# Side-chain changes in a minibinder against a DUF433 domain-containing protein

The target is a DUF433 domain-containing protein from the PVC group.

Target sequence: MIRTSSDAQPAGKESETGLSKGRGIQKTPGVCGGSARVVGTRIPVCTLESLRRLDVEEARILDSYPSLTASDLADAWVYANACPVEIDREIRENEED

Starting binder sequence: NEKEEIEREIKEVEELLERFKRQLEEFEEEFGGTEIFREFKSKFEFMMKLFKELLEEMEKISLEEVLRKLRFLLIILKAEVRQIKKEYRDLRNQ

Predicted complex (target, then binder):
């Protein structure tokens, strides 16, 4: 699920129980080479997914990227699950020398 | 075997750290006053610290754990080396 930025409130979902949604995932030309990233950061989803595939704990990922929240990671996982061909390709590109 | 794989991955981490360092030096020369430079420098120092800590503890943990920690470092370093090159190019091109 990619978060839209079409209004001042989250579209299609409300956070009423103290759970916050992350900032969303975005592709912006000129930022991370246009790769899907956590909004407000230069952290690509493919990097986070590579760490998840290595079974890196979320606490460890957050320590390595202090600008992220757990809700940001949840957004990244939703995106990676929805767009596996894109993310797999980017992971392979990072693995290449 | 696992020991040979670990040696290869240590050399790969060293090579990526050296590339990151050289790219930081190039970046600093033209853009050293920027926040994005400071972010890359901080990440480089963090990665150097993690690698040093791994090298100091290698004899005390399993070969499997060493390999997992090396893969953790490699994933982040490959992403950072790729990203710093793109950001430098983008800033130079305006």
């Amino acid at each position: 699920m990619i978060r839209t930025s079409s209004d001042a409130q989250p579209a299609g979902k409300e956070s009423e129980t103290g759970l916050s949604k992350g900032r969303g995932i975005q592709k912006t030309p000129g930022v991370c080479g246009g790769s899907a990233r956590v909004v407000g950061t230069r952290i690509p989803v493919c990097t986070l997914e590579s760490l998840r595939r290595l079974d890196v704990e979320e606490a460890r990922i957050l320590d390595s990227y202090p600008s992220l929240t757990a809700s940001d990671l949840a957004d990244a996982w939703v995106y990676a699950n929805a767009c596996p061909v894109e993310i797999d390709r980017e992971i392979r590109e990072n693995e290449e020398d | 075997n696992e020991k040979e794989e670990i040696e290869r991955e240590i050399k790969e981490v060293e090579e990526l750290l050296e590339r990151f360092k050289r790219q930081l030096e190039e970046f600093e020369e033209e853009f050293g006053g920027t926040e994005i430079f400071r972010e890359f420098k901080s990440k480089f120092e963090f990665m150097m610290k993690l690698f040093k800590e791994l090298l100091e503890e290698m004899e005390k943990i399993s070969l499997e754990e060493v390999l997992r920690k090396l893969r953790f470092l490699l994933i982040i370093l490959k992403a950072e080396v790729r990203q710093i090159k793109k950001e430098y190019r983008d800033l130079r091109n305006q």

All structures and binding effects described here are computed predictions, not measurements.

## Arg82Ile

Q: The starting design is the first baseline. Its Arg82, in helix 3, forms a salt bridge with target Glu93 and a hydrogen bond with target Asn94. Does Arg82Ile raise, lower or preserve predicted binding?

A: It lowers it. Ile82 rests against Asn94 but can make neither polar bond, and binder Gln83 loses its hydrogen bond to the backbone of target Arg42. This polar patch probably favors a side chain that can hydrogen-bond.

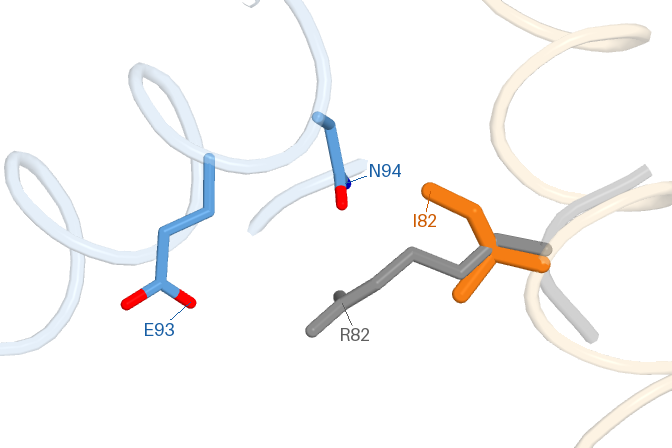
Arg82Ile beside target Glu93 and Asn94, with the old side chain in gray, the new one in orange and target residues in blue. Here and below, any dashes link polar atoms that lie close in one sampled model; some don't hold up in repeat predictions, and the text doesn't count them.

## Lys78Leu and Glu87Gln

Q: In binder helix 3, Lys78 touches target Asn94, while Glu87 lies against target Arg42 and forms a salt bridge with it. Is a variant with Lys78Leu and Glu87Gln predicted to retain, exceed or fall short of the baseline's binding?

A: It falls far short, and the binder can no longer be placed on the target with confidence. Losing the charge that pairs with Arg42 is a plausible cause, but either change, or both, could be responsible.

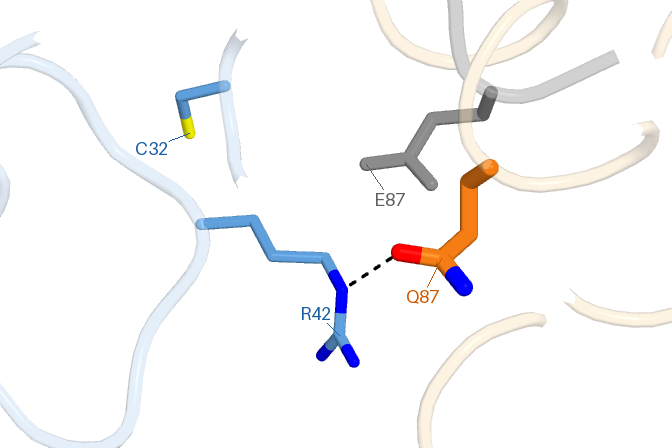
Glu87Gln with target Cys32 and Arg42.

## Arg68His

Q: Binder Arg68, in helix 3, hydrogen-bonds to the backbone of target Leu54 and Asp55. Would you expect Arg68His to push the modelled affinity up or down?

A: Up. His68 gives up the bond to Asp55 but keeps the one to Leu54 and now also leans against that leucine. Binder Ile76 gains contact with target Tyr65. The compact ring may suit this spot because it combines hydrogen bonding with a flat packing surface. This variant becomes the baseline.

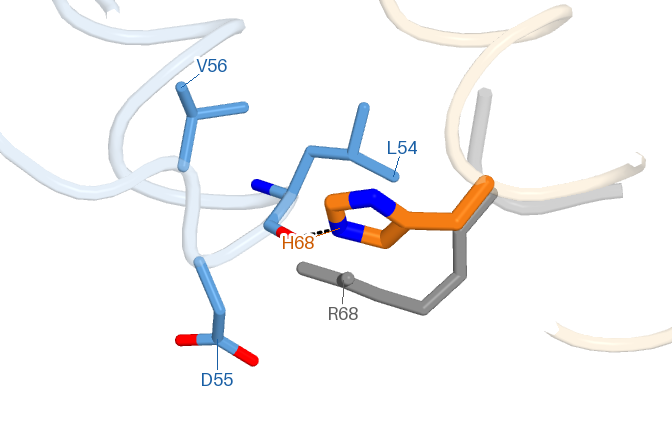
Arg68His with target Leu54, Asp55 and Val56.

## Ala79Val

Q: Binder Ala79, in helix 3, sits against target Thr47. Is Ala79Val predicted to raise, lower or preserve binding?

A: It lowers it sharply. Val79 touches both Thr47 and target Asn94, while binder Ile76 loses contact with target Tyr65. The likely problem is space: a branched side chain where only a methyl group sat may keep the helix from settling. The baseline keeps alanine.

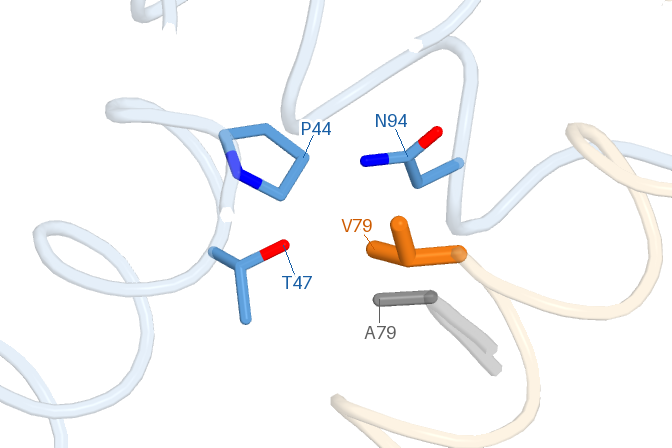
Ala79Val with target Pro44, Thr47 and Asn94.

## Ile76Leu

Q: Binder Ile76, in helix 3, contacts target Leu51 and Tyr65. Does the Ile76Leu variant retain, exceed or fall short of the baseline's predicted binding?

A: It falls short. Leu76 keeps Tyr65 but loses Leu51. Binder Arg82 gains packing against target Glu93, but binder Lys43 loses its hydrogen bond to the backbone of target Ser64. Leucine and isoleucine differ only in where they branch, so shape, and with it the reach to Leu51, seems to matter here.

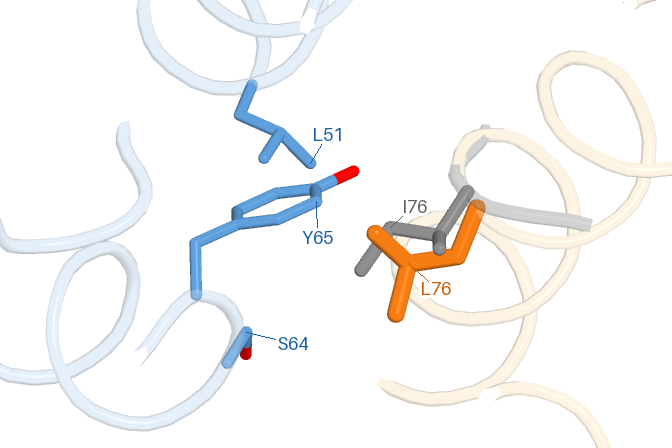
Ile76Leu with target Leu51, Ser64 and Tyr65.

## Glu35Asp and Ile76Glu

Q: Binder Glu35, in helix 2, has no lasting contact with the target, while Ile76 touches target Leu51 and Tyr65. In your view, do Glu35Asp and Ile76Glu together move predicted affinity up or down?

A: Down. Asp35 also stays clear of the target. Glu76 hydrogen-bonds to target Ser64 but gives up both of isoleucine's contacts. As with leucine, losing Leu51 is a plausible cost, though this variant cannot separate the two changes. Neither is kept.

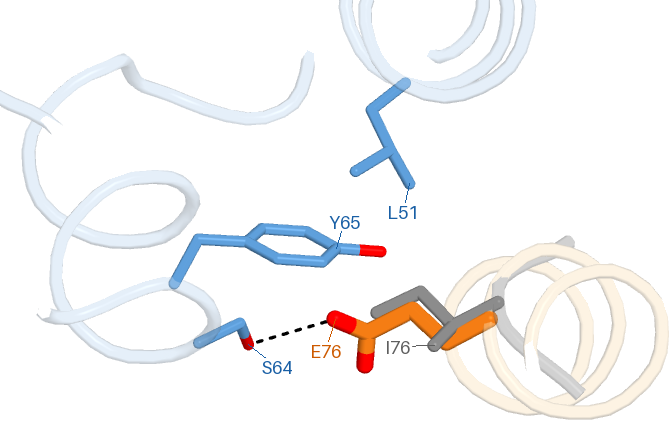
Ile76Glu with target Leu51, Ser64 and Tyr65.

## Ile36Val

Q: Binder Ile36, in helix 2, rests against target Arg42. Does Ile36Val raise, lower or preserve the computed binding?

A: It raises it. Val36, one carbon smaller, still meets Arg42. Binder Arg82 gains packing against target Glu93, while binder Ile76 loses target Tyr65. The smaller side chain may allow a better fit, but the contacts do not clearly explain the gain. Val36 joins His68 in the baseline.

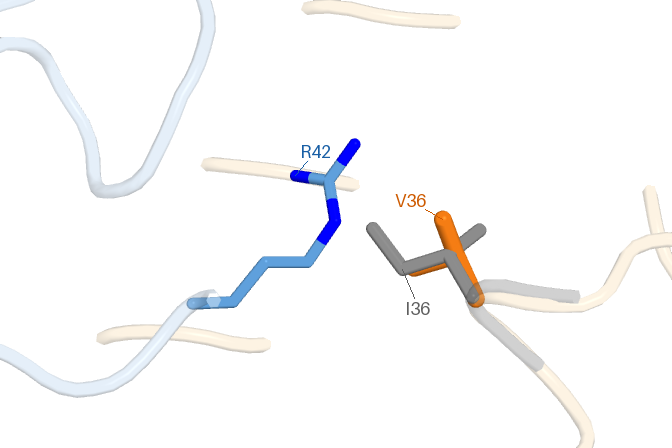
Ile36Val with target Arg42.

## Lys43Leu

Q: Binder Lys43, in helix 2, hydrogen-bonds to the backbone of target Ser64 and lies along target Tyr65. Should the Lys43Leu variant be expected to retain, exceed or fall short of the baseline's binding?

A: It falls short. Leu43 touches both residues, but its side chain cannot donate a hydrogen bond. Binder Phe46 newly contacts target Asp63, and binder Glu80 hydrogen-bonds to Tyr65, yet these additions apparently do not make up for the lost bond to the backbone.

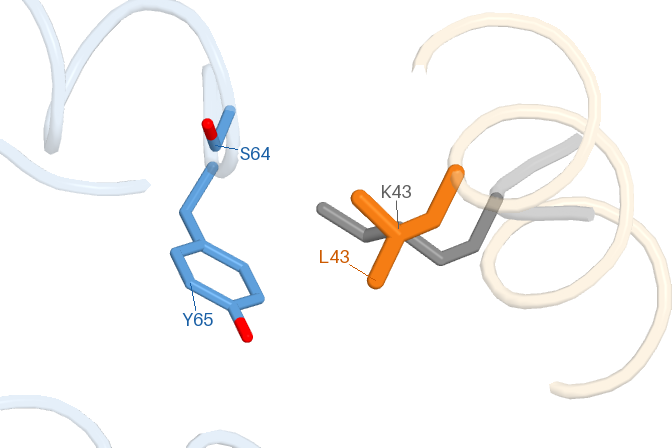
Lys43Leu with target Ser64 and Tyr65.

## Phe72Asn

Q: Binder Phe72, in helix 3, nestles against target Leu51, Val56 and Arg60. Which way do you think Phe72Asn pushes the predicted affinity?

A: Far down. The binder takes up a different position, with Asn72 against target Arg53 and Leu54. Binder Lys43 loses its bond to target Ser64, and binder His68 lets go of Leu54. Binder Phe46 and Leu50 now meet target Leu51 and Val56, respectively, and binder Lys49 comes near the similarly charged Arg60. The aromatic ring probably anchors the binder on this largely hydrophobic patch, which a small polar amide cannot cover.

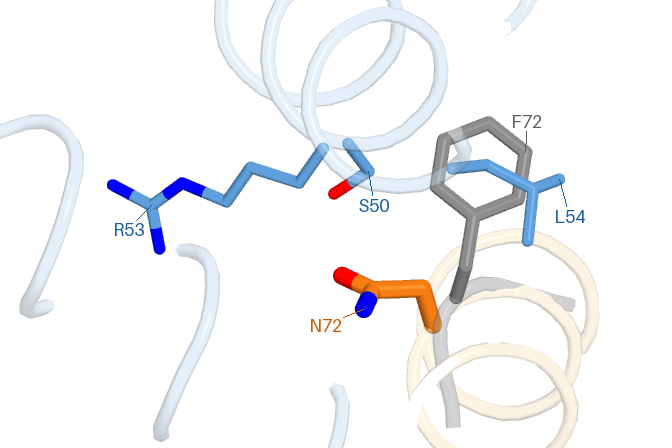
Phe72Asn with target Ser50, Arg53 and Leu54, with the old binder overlaid on the new pose.

## Ile75Ser

Q: Binder Ile75, in helix 3, fits against target Ser50, Leu51 and Leu54. Does Ile75Ser raise, lower or preserve binding in the prediction?

A: It lowers it greatly. The binder moves, leaving Ser75 by target Asn94 and Glu95. Binder Lys43 and His68 lose their hydrogen bonds to the target backbone. In the new arrangement, binder Ser42 bonds to the backbone of target Ser64, and binder Phe46 meets target Leu51 and Tyr65. Serine is probably too small and polar to hold the helix against the two leucines.

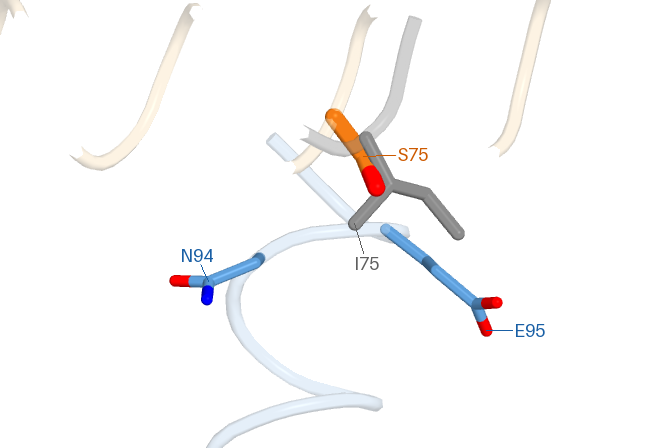
Ile75Ser with target Asn94 and Glu95, with the old binder superposed on the new pose.

## Arg82Asn and Gln83Leu

Q: Binder Arg82 lies against target Glu93 and Asn94, with a salt bridge to the first and a hydrogen bond to the second. Its neighbor Gln83 hydrogen-bonds to the backbone of target Arg42. With Arg82Asn and Gln83Leu, does predicted binding match, exceed or fall short of the baseline's?

A: It exceeds it. Asn82 loses the salt bridge but, unlike isoleucine earlier, keeps a hydrogen bond to Asn94. Leu83 trades its backbone bond for nonpolar contact with target Cys32 and Pro44. New hydrophobic packing beside a preserved polar bond may explain the gain, though neither change can be credited alone. Both enter the baseline.

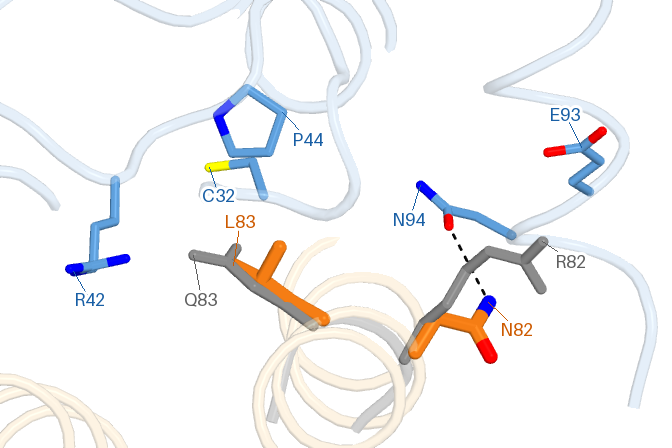
Arg82Asn and Gln83Leu with target Cys32, Arg42, Pro44, Glu93 and Asn94.

## Glu65Arg

Q: Binder Glu65, in helix 3, does not consistently touch the target. Would you say Glu65Arg sends the modelled affinity up or down?

A: Neither direction, it seems. Arg65 finds no stable partner on the target either, which probably explains why reversing the charge matters so little. The baseline stays as it is.

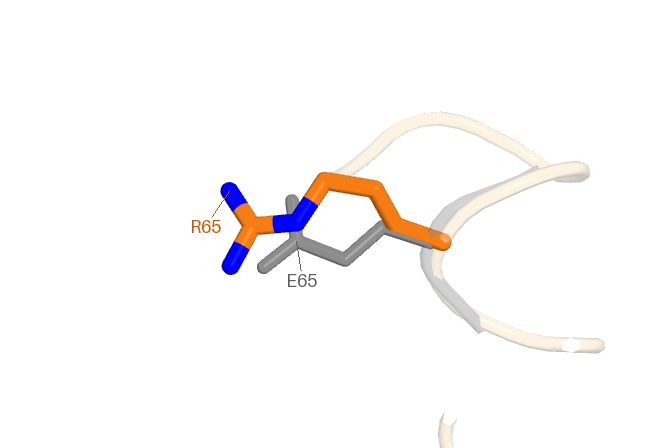
Glu65Arg, with no target residue near enough to draw.

## Glu2Met

Q: Binder Glu2, at the start of helix 1, makes no regular contact with the target. Is Glu2Met expected to raise, lower or preserve binding?

A: It roughly preserves it. Met2 also stays off the target, so its hydrophobic side chain presumably has nothing there to bury against. The change is not carried forward.

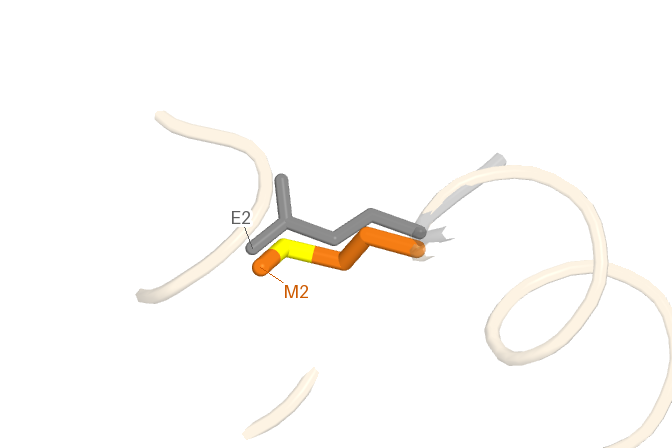
Glu2Met, with no target residue close enough to show.

## Lys69Asp

Q: Binder Lys69, in helix 3, sits near target Arg60, and both are positively charged. Does the Lys69Asp variant retain, exceed or fall short of the baseline's computed binding?

A: It retains it, more or less. Asp69 forms a salt bridge with Arg60, yet no clear benefit follows. Water may screen these charges, making both the old repulsion and the new attraction weak. The baseline keeps lysine.

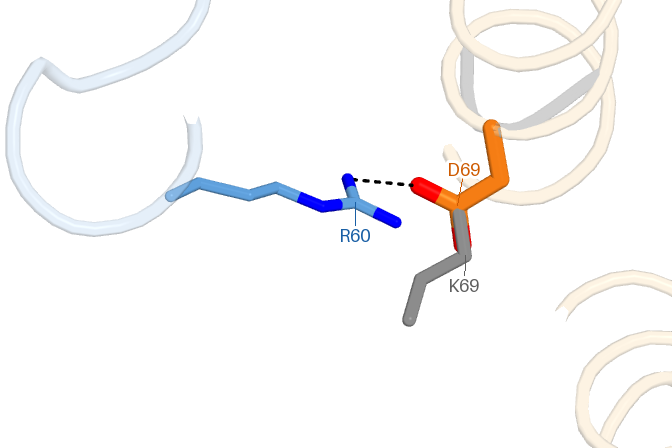
Lys69Asp with target Arg60.

## Asn1Ser

Q: Binder Asn1, in the loop at the start of the chain, has no persistent partner on the target. What is your guess: does Asn1Ser push predicted affinity up or down?

A: Neither, apparently. Ser1 does not engage the target either, and exchanging small polar residues away from the interface would be expected to do little. The baseline is unchanged.

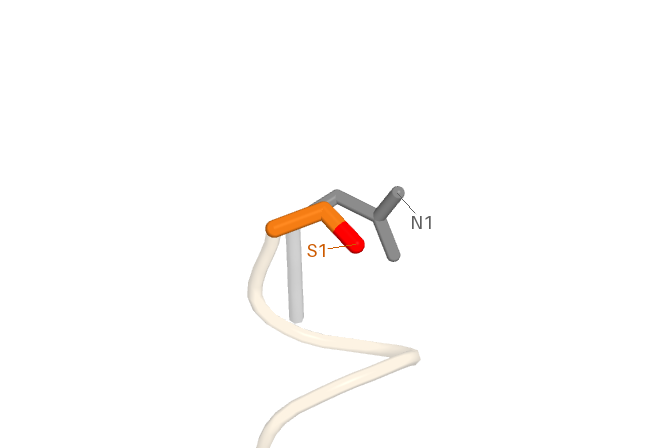
Asn1Ser, with no target residue within drawing range.

## Glu65Arg and Lys69Asp

Q: Binder Glu65 has no stable target contact, and Lys69, a helical turn away, is near target Arg60. Do Glu65Arg and Lys69Asp together raise, lower or preserve predicted binding?

A: They essentially preserve it. Asp69 again pairs with Arg60, while Arg65 now brings a positive charge near that same residue. The effects could offset each other, but since each change is also neutral alone, these charges more likely matter little. The pair is not adopted.

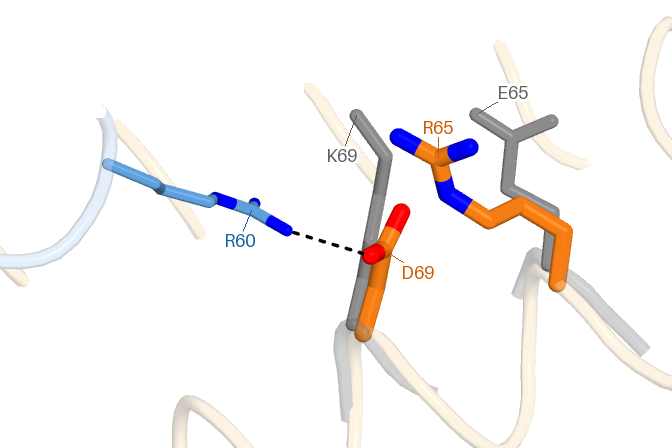
Glu65Arg and Lys69Asp with target Arg60.

## Phe46Trp

Q: Binder Phe46, in helix 2, leans on target Ser64. Is the Phe46Trp variant predicted to retain, exceed or fall short of the baseline's binding?

A: It retains about the same binding in the model. Trp46 touches Ser64 and gains no other partner, suggesting that there is room for the larger ring but no reward for it. Phenylalanine stays.

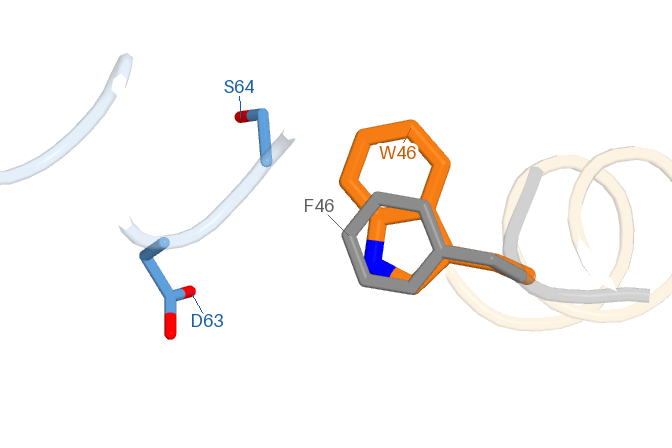
Phe46Trp with target Asp63 and Ser64.

## Phe46Leu

Q: Phe46Leu puts a smaller, nonaromatic side chain where the binder's ring meets target Ser64. Do you expect the computed affinity to go up or down?

A: Neither way, it appears. Leu46 keeps the contact with Ser64. With leucine, phenylalanine and tryptophan faring alike, this modest contact seems to depend little on size or aromatic character. The baseline stands.

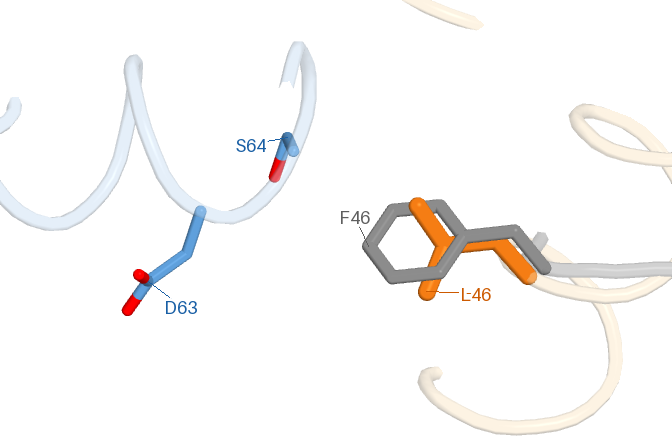
Phe46Leu with target Asp63 and Ser64.

## Phe46Leu and Glu65Arg

Q: Binder Phe46 touches target Ser64, while binder Glu65 has no regular target partner. Does combining Phe46Leu with Glu65Arg raise, lower or preserve modelled binding?

A: It preserves it, near enough. Leu46 still meets Ser64, and Arg65 lies near the positive target Arg60 without an evident penalty. The two changes seem as neutral together as apart, and neither is kept.

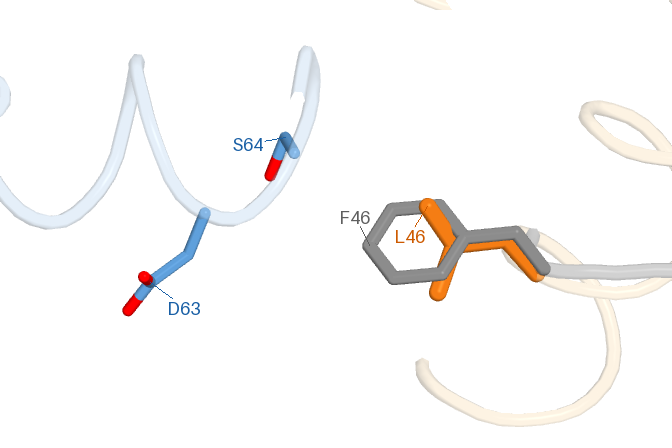
Phe46Leu, from the combined variant, with target Asp63 and Ser64.

## The final design

The best design overall carries Ile36Val, Arg68His, Arg82Asn and Gln83Leu. It is predicted to bind far better than the starting design, and its interface is modelled with confidence.

Final binder sequence: NEKEEIEREIKEVEELLERFKRQLEEFEEEFGGTEVFREFKSKFEFMMKLFKELLEEMEKISLEEVLHKLRFLLIILKAEVNLIKKEYRDLRNQ

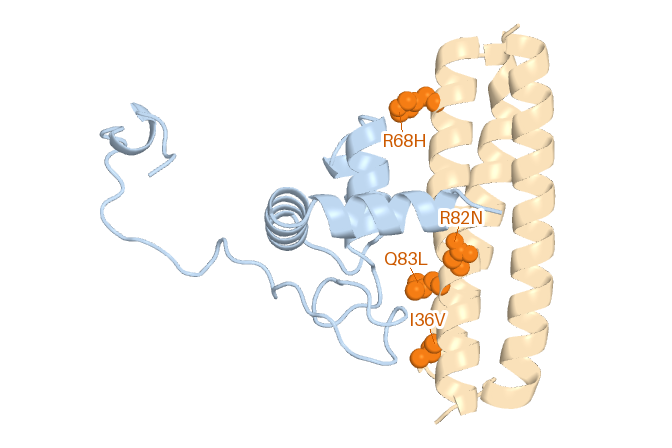
The whole final complex, with the target in pale blue, the binder in pale orange and side chains that differ from the start as orange spheres.

## What this target wants from a binder

The predictions favor a hydrophobic center on binder helix 3. Phe72 covers target Leu51, Val56 and Arg60, and Ile75 meets target Ser50, Leu51 and Leu54. Isoleucine at binder position 76 also reaches Leu51, and position 79, against target Thr47, does best staying as small as alanine.

Around that center, they favor hydrogen bonds to the target backbone, from binder Lys43 to Ser64 and from binder His68 to Leu54. Further along, they favor binder Asn82 bonded to target Asn94, together with binder Leu83 against target Cys32 and Pro44. Target Arg42 is well served by a compact valine at binder position 36 and a salt bridge from binder Glu87. Binder Lys78 pairs with target Glu95 in the final model, and both it and Glu87 are worth keeping, although they were only changed together.

The predictions argue against small polar residues at binder positions 72 and 75, added bulk at 79, leucine or glutamate at 76, and nonpolar replacements that remove the hydrogen bonds at 43 or 82. Binder positions 1, 2, 46, 65 and 69 tolerate the changes tried but offer no clear predicted gain, even when a new salt bridge forms.